# Mutating a nanobody against a glutaredoxin domain

The target was a glutaredoxin domain-containing protein, from a family known for thiol-disulfide chemistry. The site covered a cysteine-bearing loop, the adjoining helix and neighboring stretches of loop and strand.

Target sequence: MKVKVYSTEWCPWCTKVKEWLKENKVKFEEKNVGEDQKAAIEMIEKTGQRGVPVTIYTDKKGKENVIIGYNVAELEKIKG

Starting nanobody: DVQLVESGGGLVQAGGSLRLSCAASGFTFSNYAMYWGRQAPGKGREWVSGIDPDGDATAYASSVKGRFTISRDNAKNTLYLQMNNLKPEDTALYYCVKNKLDDLGTVQFGPEYNYWGQGTQVTVSS

A model of the two together, with the target as the first chain:
């Protein structure tokens, strides 16, 4: 399971997503789209999103799944 | 026109408390997440706290968590920030902030994607 969170420093809901992942013992990689232009382009190319947070996780079949924003119902799917 | 008018700032000793208010108009306040930001002397703007449209979900910067409480009164179109146990490093111009995006639980990065009030000054003396 690989989990990637696109975030910025000015992002209250990014903090909530990261807190949820930590509380649920989900390891994740953080990419700061405000400081890393390549990460911002990657996020837009993969998801069409220009806002953060965006969470991408790879499921057991190797398929990338995209969660837009702070959405606990969608985040719960990471566990299953 | 979106208008955000902050008040309640002032000079306070370390350990003290202040309550900030933001009067909002020009949009349907109850439909939007709202935020407090701040800018300390010689530094860039940083986020402080956010609250969703219904007031159910809140978020805080690590530097203020446990000391500050964001709240809203949708009947009065007013956003609040209760600041307790203030420290000299909390000295800043505090802004009421509305993001321009639809409410998807995301923010666009950059100041151009937000409406900002004029700010209210908080000064914490040691």
């Amino acid at each position: 399971m690989k989990v990637k969170v696109y975030s910025t420093e000015w992002c209250p809901w990014c903090t909530k997503v990261k807190e949820w992942l930590k509380e649920n013992k989900v390891k994740f990689e953080e990419k700061n789209v405000g400081e890393d232009q390549k990460a911002a382009i990657e996020m837009i190319e993969k998801t069409g999103q220009r806002g953060v947070p965006v969470t991408i996780y790879t499921d057991k079949k190797g398929k990338e799944n995209v969660i837009i924003g702070y959405n606990v119902a969608e985040l719960e799917k990471i566990k299953g | 026109d979106v208008q955000l008018v902050e008040s309640g700032g002032g000079l306070v000793q370390a350990g003290g408390s202040l309550r900030l208010s933001c009067a909002a108009s020009g949009f349907t306040f109850s439909n939007y997440a709202m935020y407090w930001g701040r800018q300390a002397p010689g530094k860039g703007r940083e986020w402080v706290s956010g609250i969703d449209p219904d007031g159910d979900a809140t978020a805080y910067a690590s530097s203020v968590k446990g000391r500050f409480t964001i709240s809203r009164d949708n009947a009065k179109n007013t956003l609040y920030l209760q600041m307790n146990n203030l420290k000299p490093e909390d000295t800043a111009l505090y802004y009421c902030v509305k993001n321009k995006l639809d409410d998807l639980g995301t923010v666009q990065f950059g100041p151009e994607y937000n409406y900002w009030g004029q700010g209210t000054q908080v000064t914490v003396s040691s």

All structures and binding outcomes here were computed, and none was tested experimentally. Each mutant was made from the best design so far, called the parent. Numbering runs sequentially along each chain and follows no antibody scheme.

## N114Q

The binder's Asn114, in CDR3, only grazed the target's Trp10. When N114Q was introduced, predicted binding was essentially unchanged. The mutant could not be placed confidently, so its contacts offered no explanation, and the parent was kept.

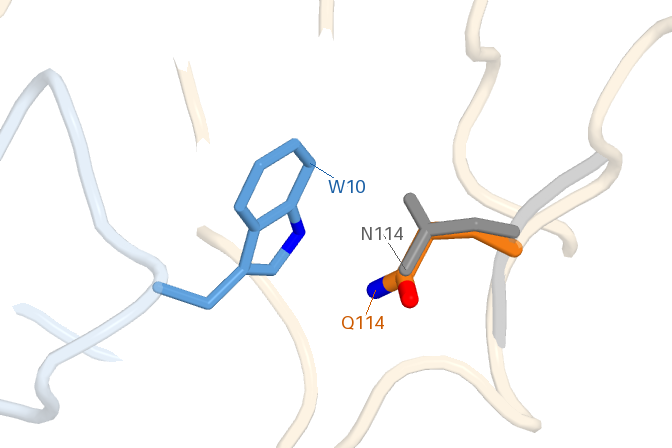
N114Q beside target Trp10, with the old side chain in gray, the new one in orange and the target in blue. Here and below, any dashes link polar atoms that lie close in one sampled model; some don't hold up in repeat predictions, and the text doesn't count them.

## L104I

Leu104 in CDR3 brushed the target's Gly69. With L104I, modelled binding stayed about where it was. Isoleucine made no steady contact, suggesting that moving the side chain's branch mattered little here. Leucine stayed.

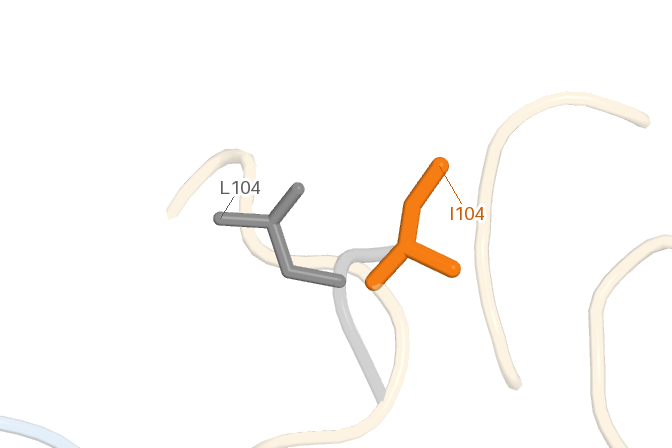
L104I, with no target residue close enough to be drawn.

## Y35F/G50Y

Tyr35 in CDR1 lay against the target's Trp10, Pro12 and Trp13 and hydrogen-bonded to Trp13, while Gly50 in CDR2 skimmed the last two. Y35F/G50Y made for a worse predicted binder. No reliable pose emerged. Removing the hydroxyl, crowding a ring into glycine's place, or both could have been responsible.

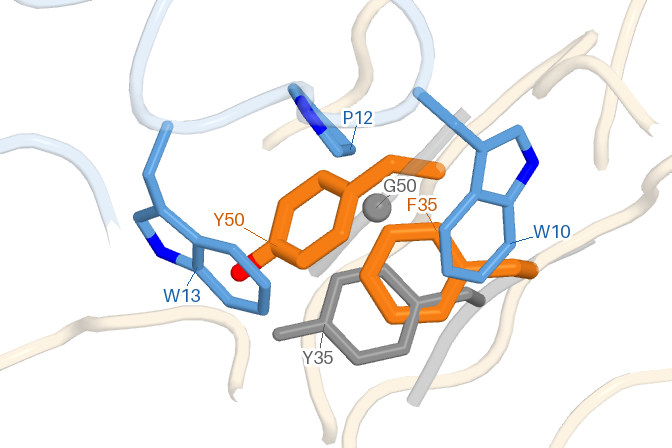
Y35F/G50Y with target Trp10, Pro12 and Trp13.

## G50N/T106N

This mutant changed the lightly contacting Gly50 along with CDR3's Thr106, which rested on the target's Gly51, Val52 and Ile68. The computed verdict was unfavorable. The pose was uncertain, and neither asparagine could be blamed individually.

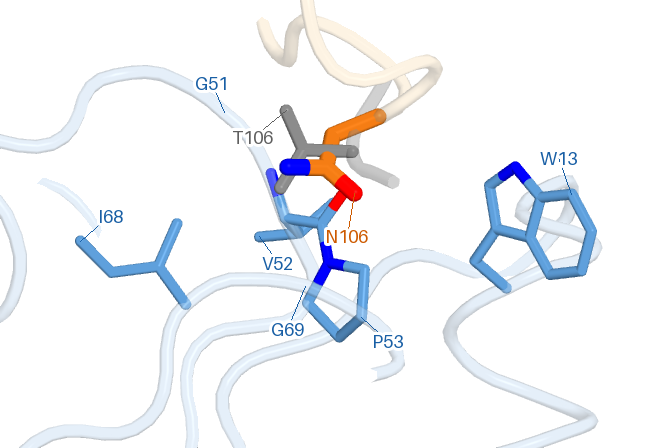
T106N with target residues including Gly51, Val52 and Ile68.

## T106L

The binder's Thr106, against that same patch, next became leucine. With T106L, the nanobody was predicted to rank far above the parent, and it became the new parent.

Leu106 packed against the target's Tyr70, and binder Gln108 gained a backbone hydrogen bond with target Val52. Binder Val107 and Phe109 lost their contacts with target Cys11 and Val33, respectively. A larger, nonpolar side chain probably suited this hydrophobic area better than threonine did.

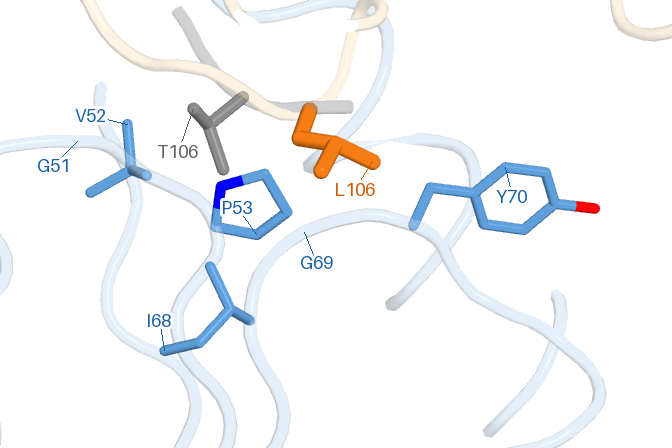
T106L with target residues including Val52, Ile68 and Tyr70.

## A57V

Ala57 in CDR2 sat against the target's Trp13. With A57V, the binder's predicted hold loosened. Valine reached both Trp13 and Tyr70, but binder Leu106 moved off Tyr70 and binder Gln108 lost its backbone bond to target Val52. The local gain may not have repaid that rearrangement of CDR3.

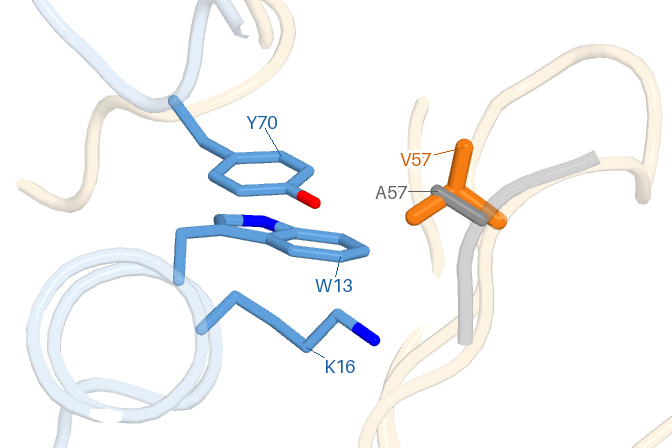
A57V with target Trp13, Lys16 and Tyr70.

## T58Y

The backbone of CDR2's Thr58 hydrogen-bonded to the target's Lys16. Introducing T58Y greatly weakened predicted binding. Tyrosine only grazed target Trp13 and Lys16, and both contacts gained with T106L disappeared. The ring apparently cost a hydrogen bond while adding little packing of its own.

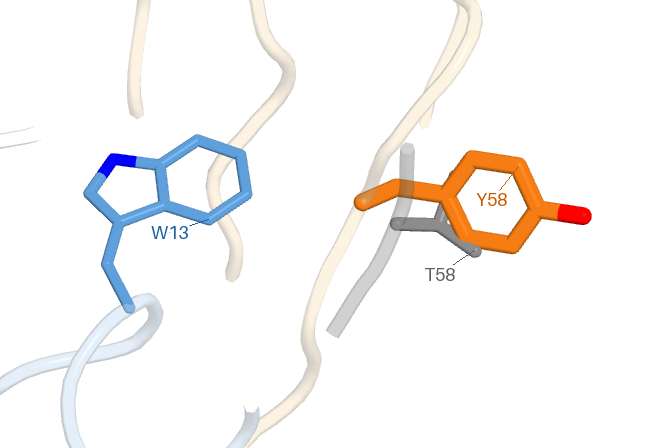
T58Y with target Trp13.

## D52W

In this parent, CDR2's Asp52 lightly touched the target's Trp13. When it came to D52W, modelled binding got worse. The new tryptophan packed against Trp13, but the two contacts gained with T106L were again lost. Extra bulk in CDR2 seemed to unsettle CDR3.

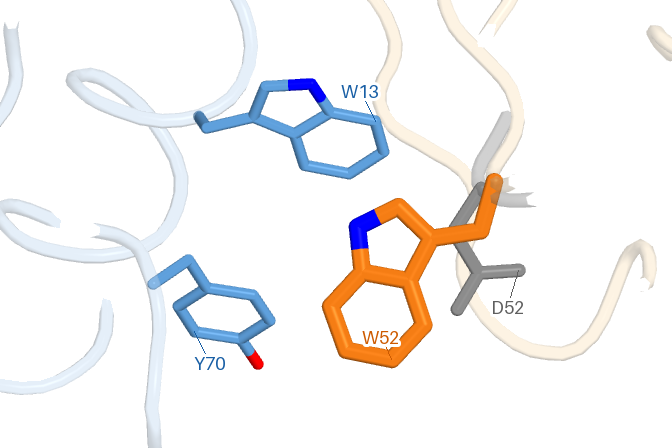
D52W with target Trp13 and Tyr70.

## A57V/Q108Y

Binder Ala57 contacted target Trp13, and binder Gln108 shared a backbone hydrogen bond with target Val52. Together, A57V/Q108Y made for a poorer binder in the prediction. Val57 merely brushed target Lys16, while Tyr108 lay against target Arg50 and Gly51 without the backbone bond. Losing that bond, along with Leu106's contact with target Tyr70, may have outweighed the new packing.

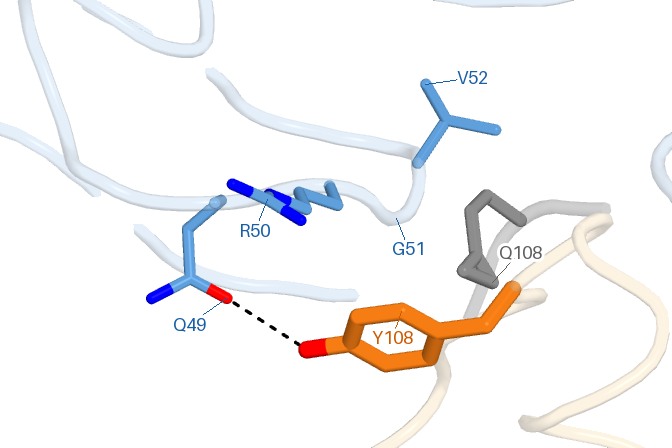
Q108Y with target Gln49, Arg50, Gly51 and Val52.

## P53Y/Q108Y

The binder's Pro53, in CDR2, had no steady target contact and was changed alongside the backbone-bonded Gln108. For P53Y/Q108Y, the predicted verdict was unfavorable. Tyr53 found no lasting partner, and Tyr108 again traded the backbone bond for packing against target Arg50 and Gly51. Binder Leu106 also left target Tyr70, so the same poor exchange may have been at work.

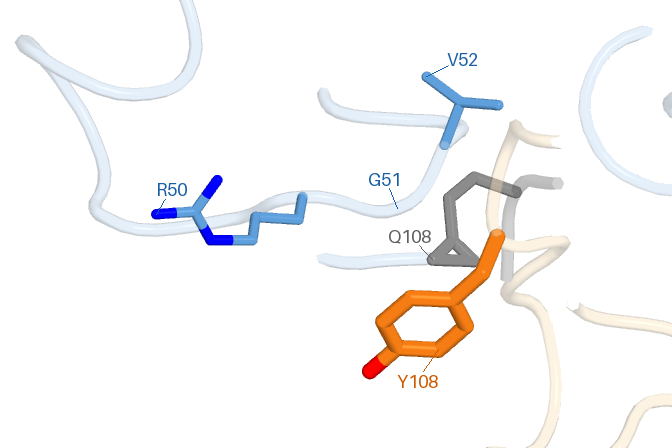
Q108Y with target Arg50, Gly51 and Val52.

## Y35L

The binder's Tyr35 still spanned target Trp10, Pro12 and Trp13, with a hydrogen bond to the last. With Y35L, the nanobody was expected to rank below the parent. Leucine retained only the Pro12 contact, and binder Ala57 also lost Trp13. The smaller side chain probably lacked the reach to bridge the two tryptophans.

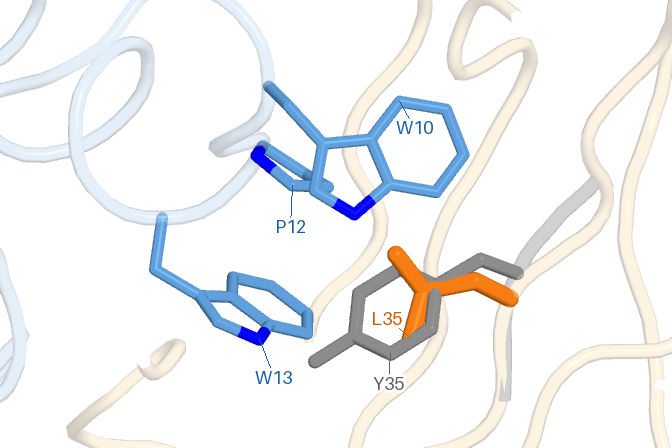
Y35L with target Trp10, Pro12 and Trp13.

## F109L

Phe109 in CDR3 had no consistent target contact in this parent. With F109L, the modelled hold tightened greatly, and the mutation was carried forward with T106L.

The pose shifted. Leu109 packed against the target's Trp10 and Val52 and formed a backbone hydrogen bond with its Arg50. Binder Ala33 met target Trp13, binder Gly50 made a backbone bond with target Trp10, and binder Asp52 formed a salt bridge with target Lys16. In exchange, the binder's Tyr35 lost Trp13 and its Trp47 lost target Pro12. Leucine plausibly fitted where the phenyl ring could not, letting the whole interface reseat.

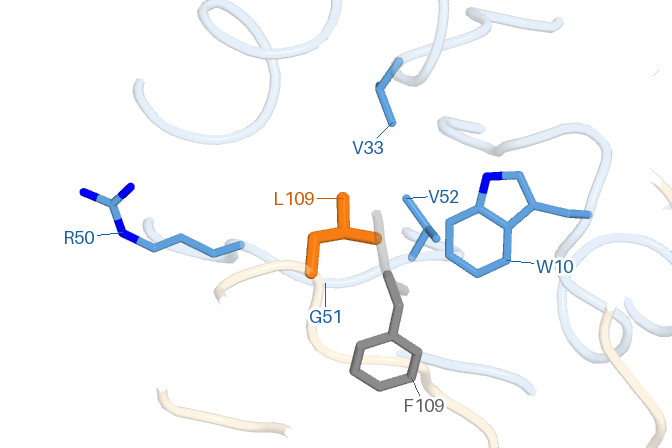
F109L with target Trp10, Val33, Arg50, Gly51 and Val52.

## A59E

Ala59 in CDR2 now rested on the target's Trp10 and Cys11. When A59E was introduced, predicted binding weakened. Glutamate kept both contacts and hydrogen-bonded to target Thr15, but binder Ala57 left target Lys16 and binder Ser62 lost a hydrogen bond to target Glu9. Placing a charge against a largely nonpolar surface may have cost more than the new bond returned.

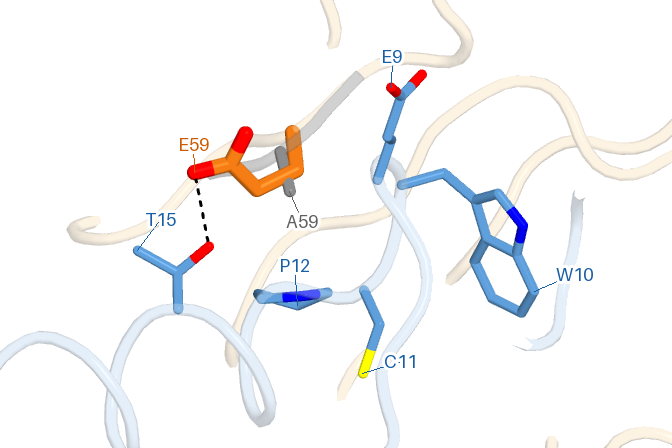
A59E with target Glu9, Trp10, Cys11, Pro12 and Thr15.

## Y35W/D52Q

Binder Tyr35 packed against target Trp10 and Pro12, while binder Asp52 touched target Trp13 and paired with Lys16. With Y35W/D52Q, computed binding got far worse. The mutant had no dependable pose. Neutral glutamine could not preserve a salt bridge and tryptophan may have been too large, but the two effects were not separated.

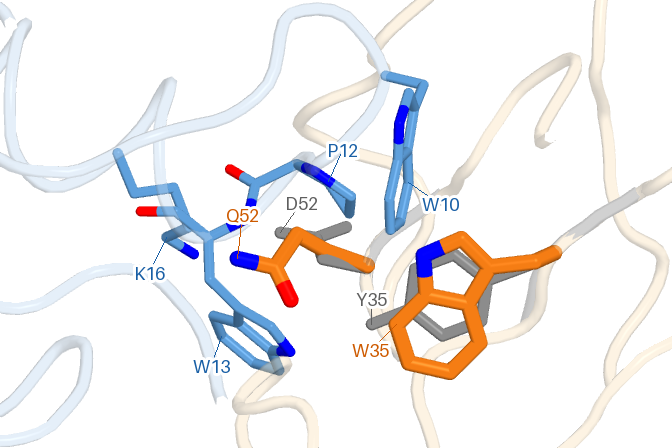
Y35W/D52Q laid onto the parent's pose, with target Trp10, Pro12, Trp13 and Lys16.

## L104F/L109V

Binder Leu104 skimmed target Ile68, Gly69 and Tyr70, while Leu109 held the target's Trp10, Val52 and Arg50. L104F/L109V made for a far worse predicted binder.

Phe104 packed against target Trp13 and Tyr70. Val109 kept target Val52 and the Arg50 bond but swapped Trp10 for Val33. The pose shifted, breaking the binder's Gly50 backbone bond and Asp52 salt bridge. Valine may have been too short to support the parent's pose, though the new phenylalanine could also have moved it.

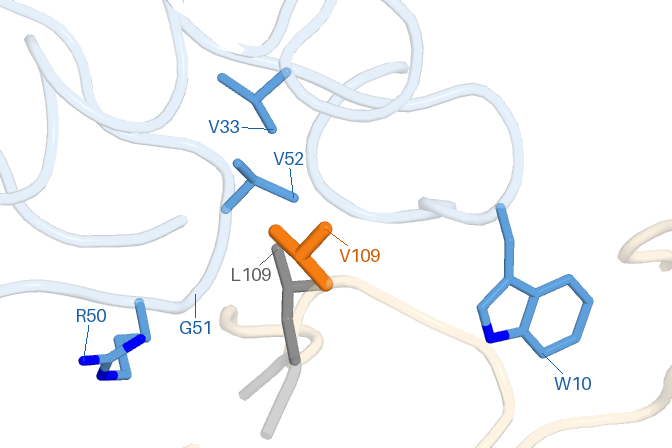
L109V with target Trp10, Val33, Arg50, Gly51 and Val52.

## D103N/G105N

In CDR3, Asp103 touched and hydrogen-bonded to target Trp13, and Gly105 shared a backbone bond with target Tyr70. The modelled verdict on D103N/G105N was neutral, so the parent stayed. Asn105 kept that bond, added another and packed against both rings. However, Asn103 disengaged and binder Leu106 lost target Val52 and Gly69, so gains and losses seemingly cancelled.

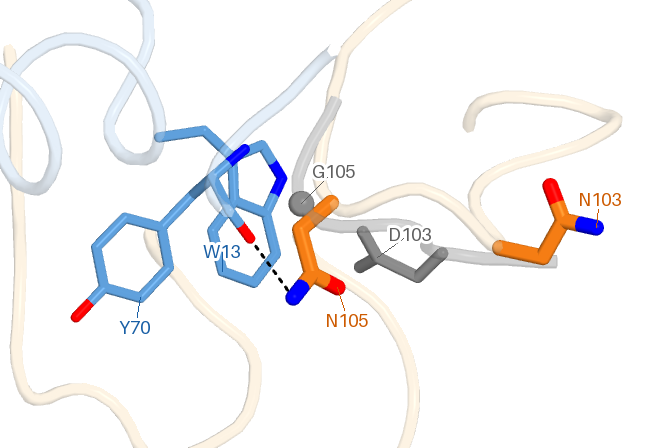
D103N/G105N with target Trp13 and Tyr70.

## G50H/A59F

Binder Gly50 was backbone-bonded to target Trp10, and binder Ala59 lay against Trp10 and Cys11. With G50H/A59F, the nanobody was predicted to rank far below the parent. It could not be placed reliably. One or both rings probably obstructed the close approach of CDR2.

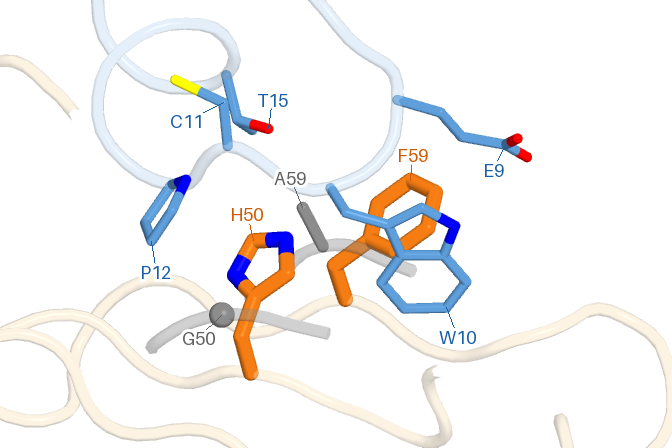
G50H/A59F with target Glu9, Trp10, Cys11, Pro12 and Thr15.

## A57S/L106S

Binder Ala57 touched target Lys16, and binder Leu106 covered target Gly51, Val52, Ile68 and Gly69. With A57S/L106S, the predicted hold loosened sharply. No trustworthy pose was found. Losing leucine's nonpolar bulk would fit the T106L result, although the serine at 57 may have contributed.

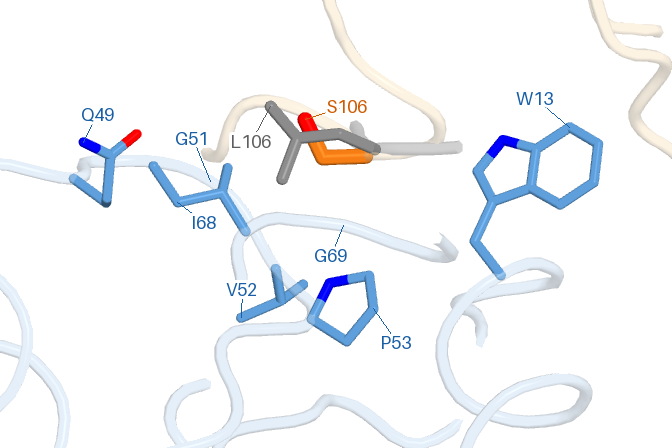
L106S with target residues including Gly51, Val52, Ile68 and Gly69.

## A57V/Q108Y on the F109L parent

Here binder Ala57 rested on target Lys16, and binder Gln108 hydrogen-bonded to target Gln49. When A57V/Q108Y was introduced into this parent, predicted binding improved, and both mutations were kept.

Val57 packed against the target's Pro12, Thr15 and Lys16, and Tyr108 against its Arg50, while binder Ser62 gave up one hydrogen bond to target Glu9. The same pair had been unfavorable before F109L. The shifted pose probably gave valine a better seat on the helix, and position 108 no longer had a backbone bond to lose. Neither mutation was tested alone in this parent.

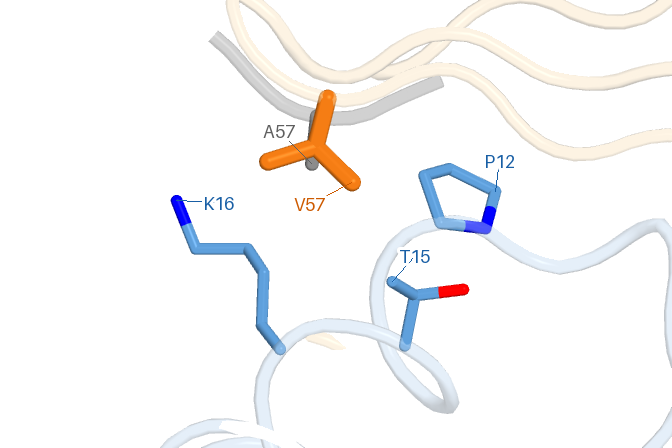
A57V with target Pro12, Thr15 and Lys16.

## A57V/T106L/Q108Y/F109L

The best design carried these four mutations. It had a confidently modelled interface and was predicted to bind far better than the starting nanobody.

Final sequence: DVQLVESGGGLVQAGGSLRLSCAASGFTFSNYAMYWGRQAPGKGREWVSGIDPDGDVTAYASSVKGRFTISRDNAKNTLYLQMNNLKPEDTALYYCVKNKLDDLGLVYLGPEYNYWGQGTQVTVSS

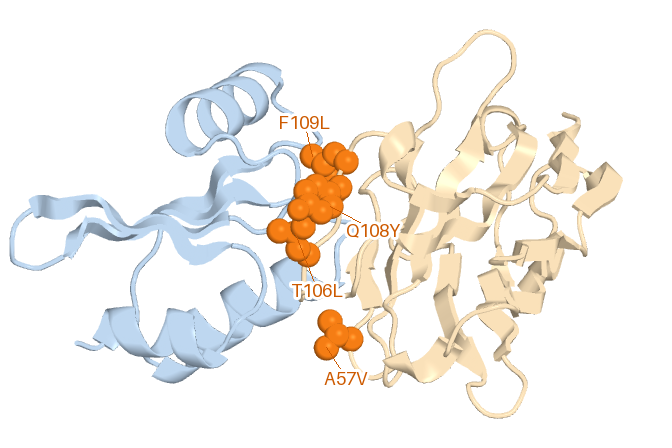
The final complex, with the target in pale blue, the binder in pale orange and the mutated side chains as orange spheres.

## What this target wants from a binder

The predictions most clearly favored leucine at binder positions 106 and 109, the first covering target Gly51, Val52 and Ile68 and the second meeting target Trp10 and Val52. Around them, binder residues 105, 107 and 109 made backbone hydrogen bonds to target Tyr70, Val52 and Arg50, respectively.

Elsewhere on the binder, they favored Tyr35 against target Trp10 and Pro12, and alanine over glutamate at 59. Gly50 and the salt-bridging Asp52 also looked worth keeping, though that evidence came mostly from double mutants. Valine at 57 with tyrosine at 108 helped only after F109L, so a rejected pair can merit another try once the pose moves.

The predictions argued against large rings in CDR2: every mutant with an aromatic side chain added at 50, 52, 53, 58 or 59 fared worse. So did the pairs that put a small polar residue at 106 or shortened 109 to valine.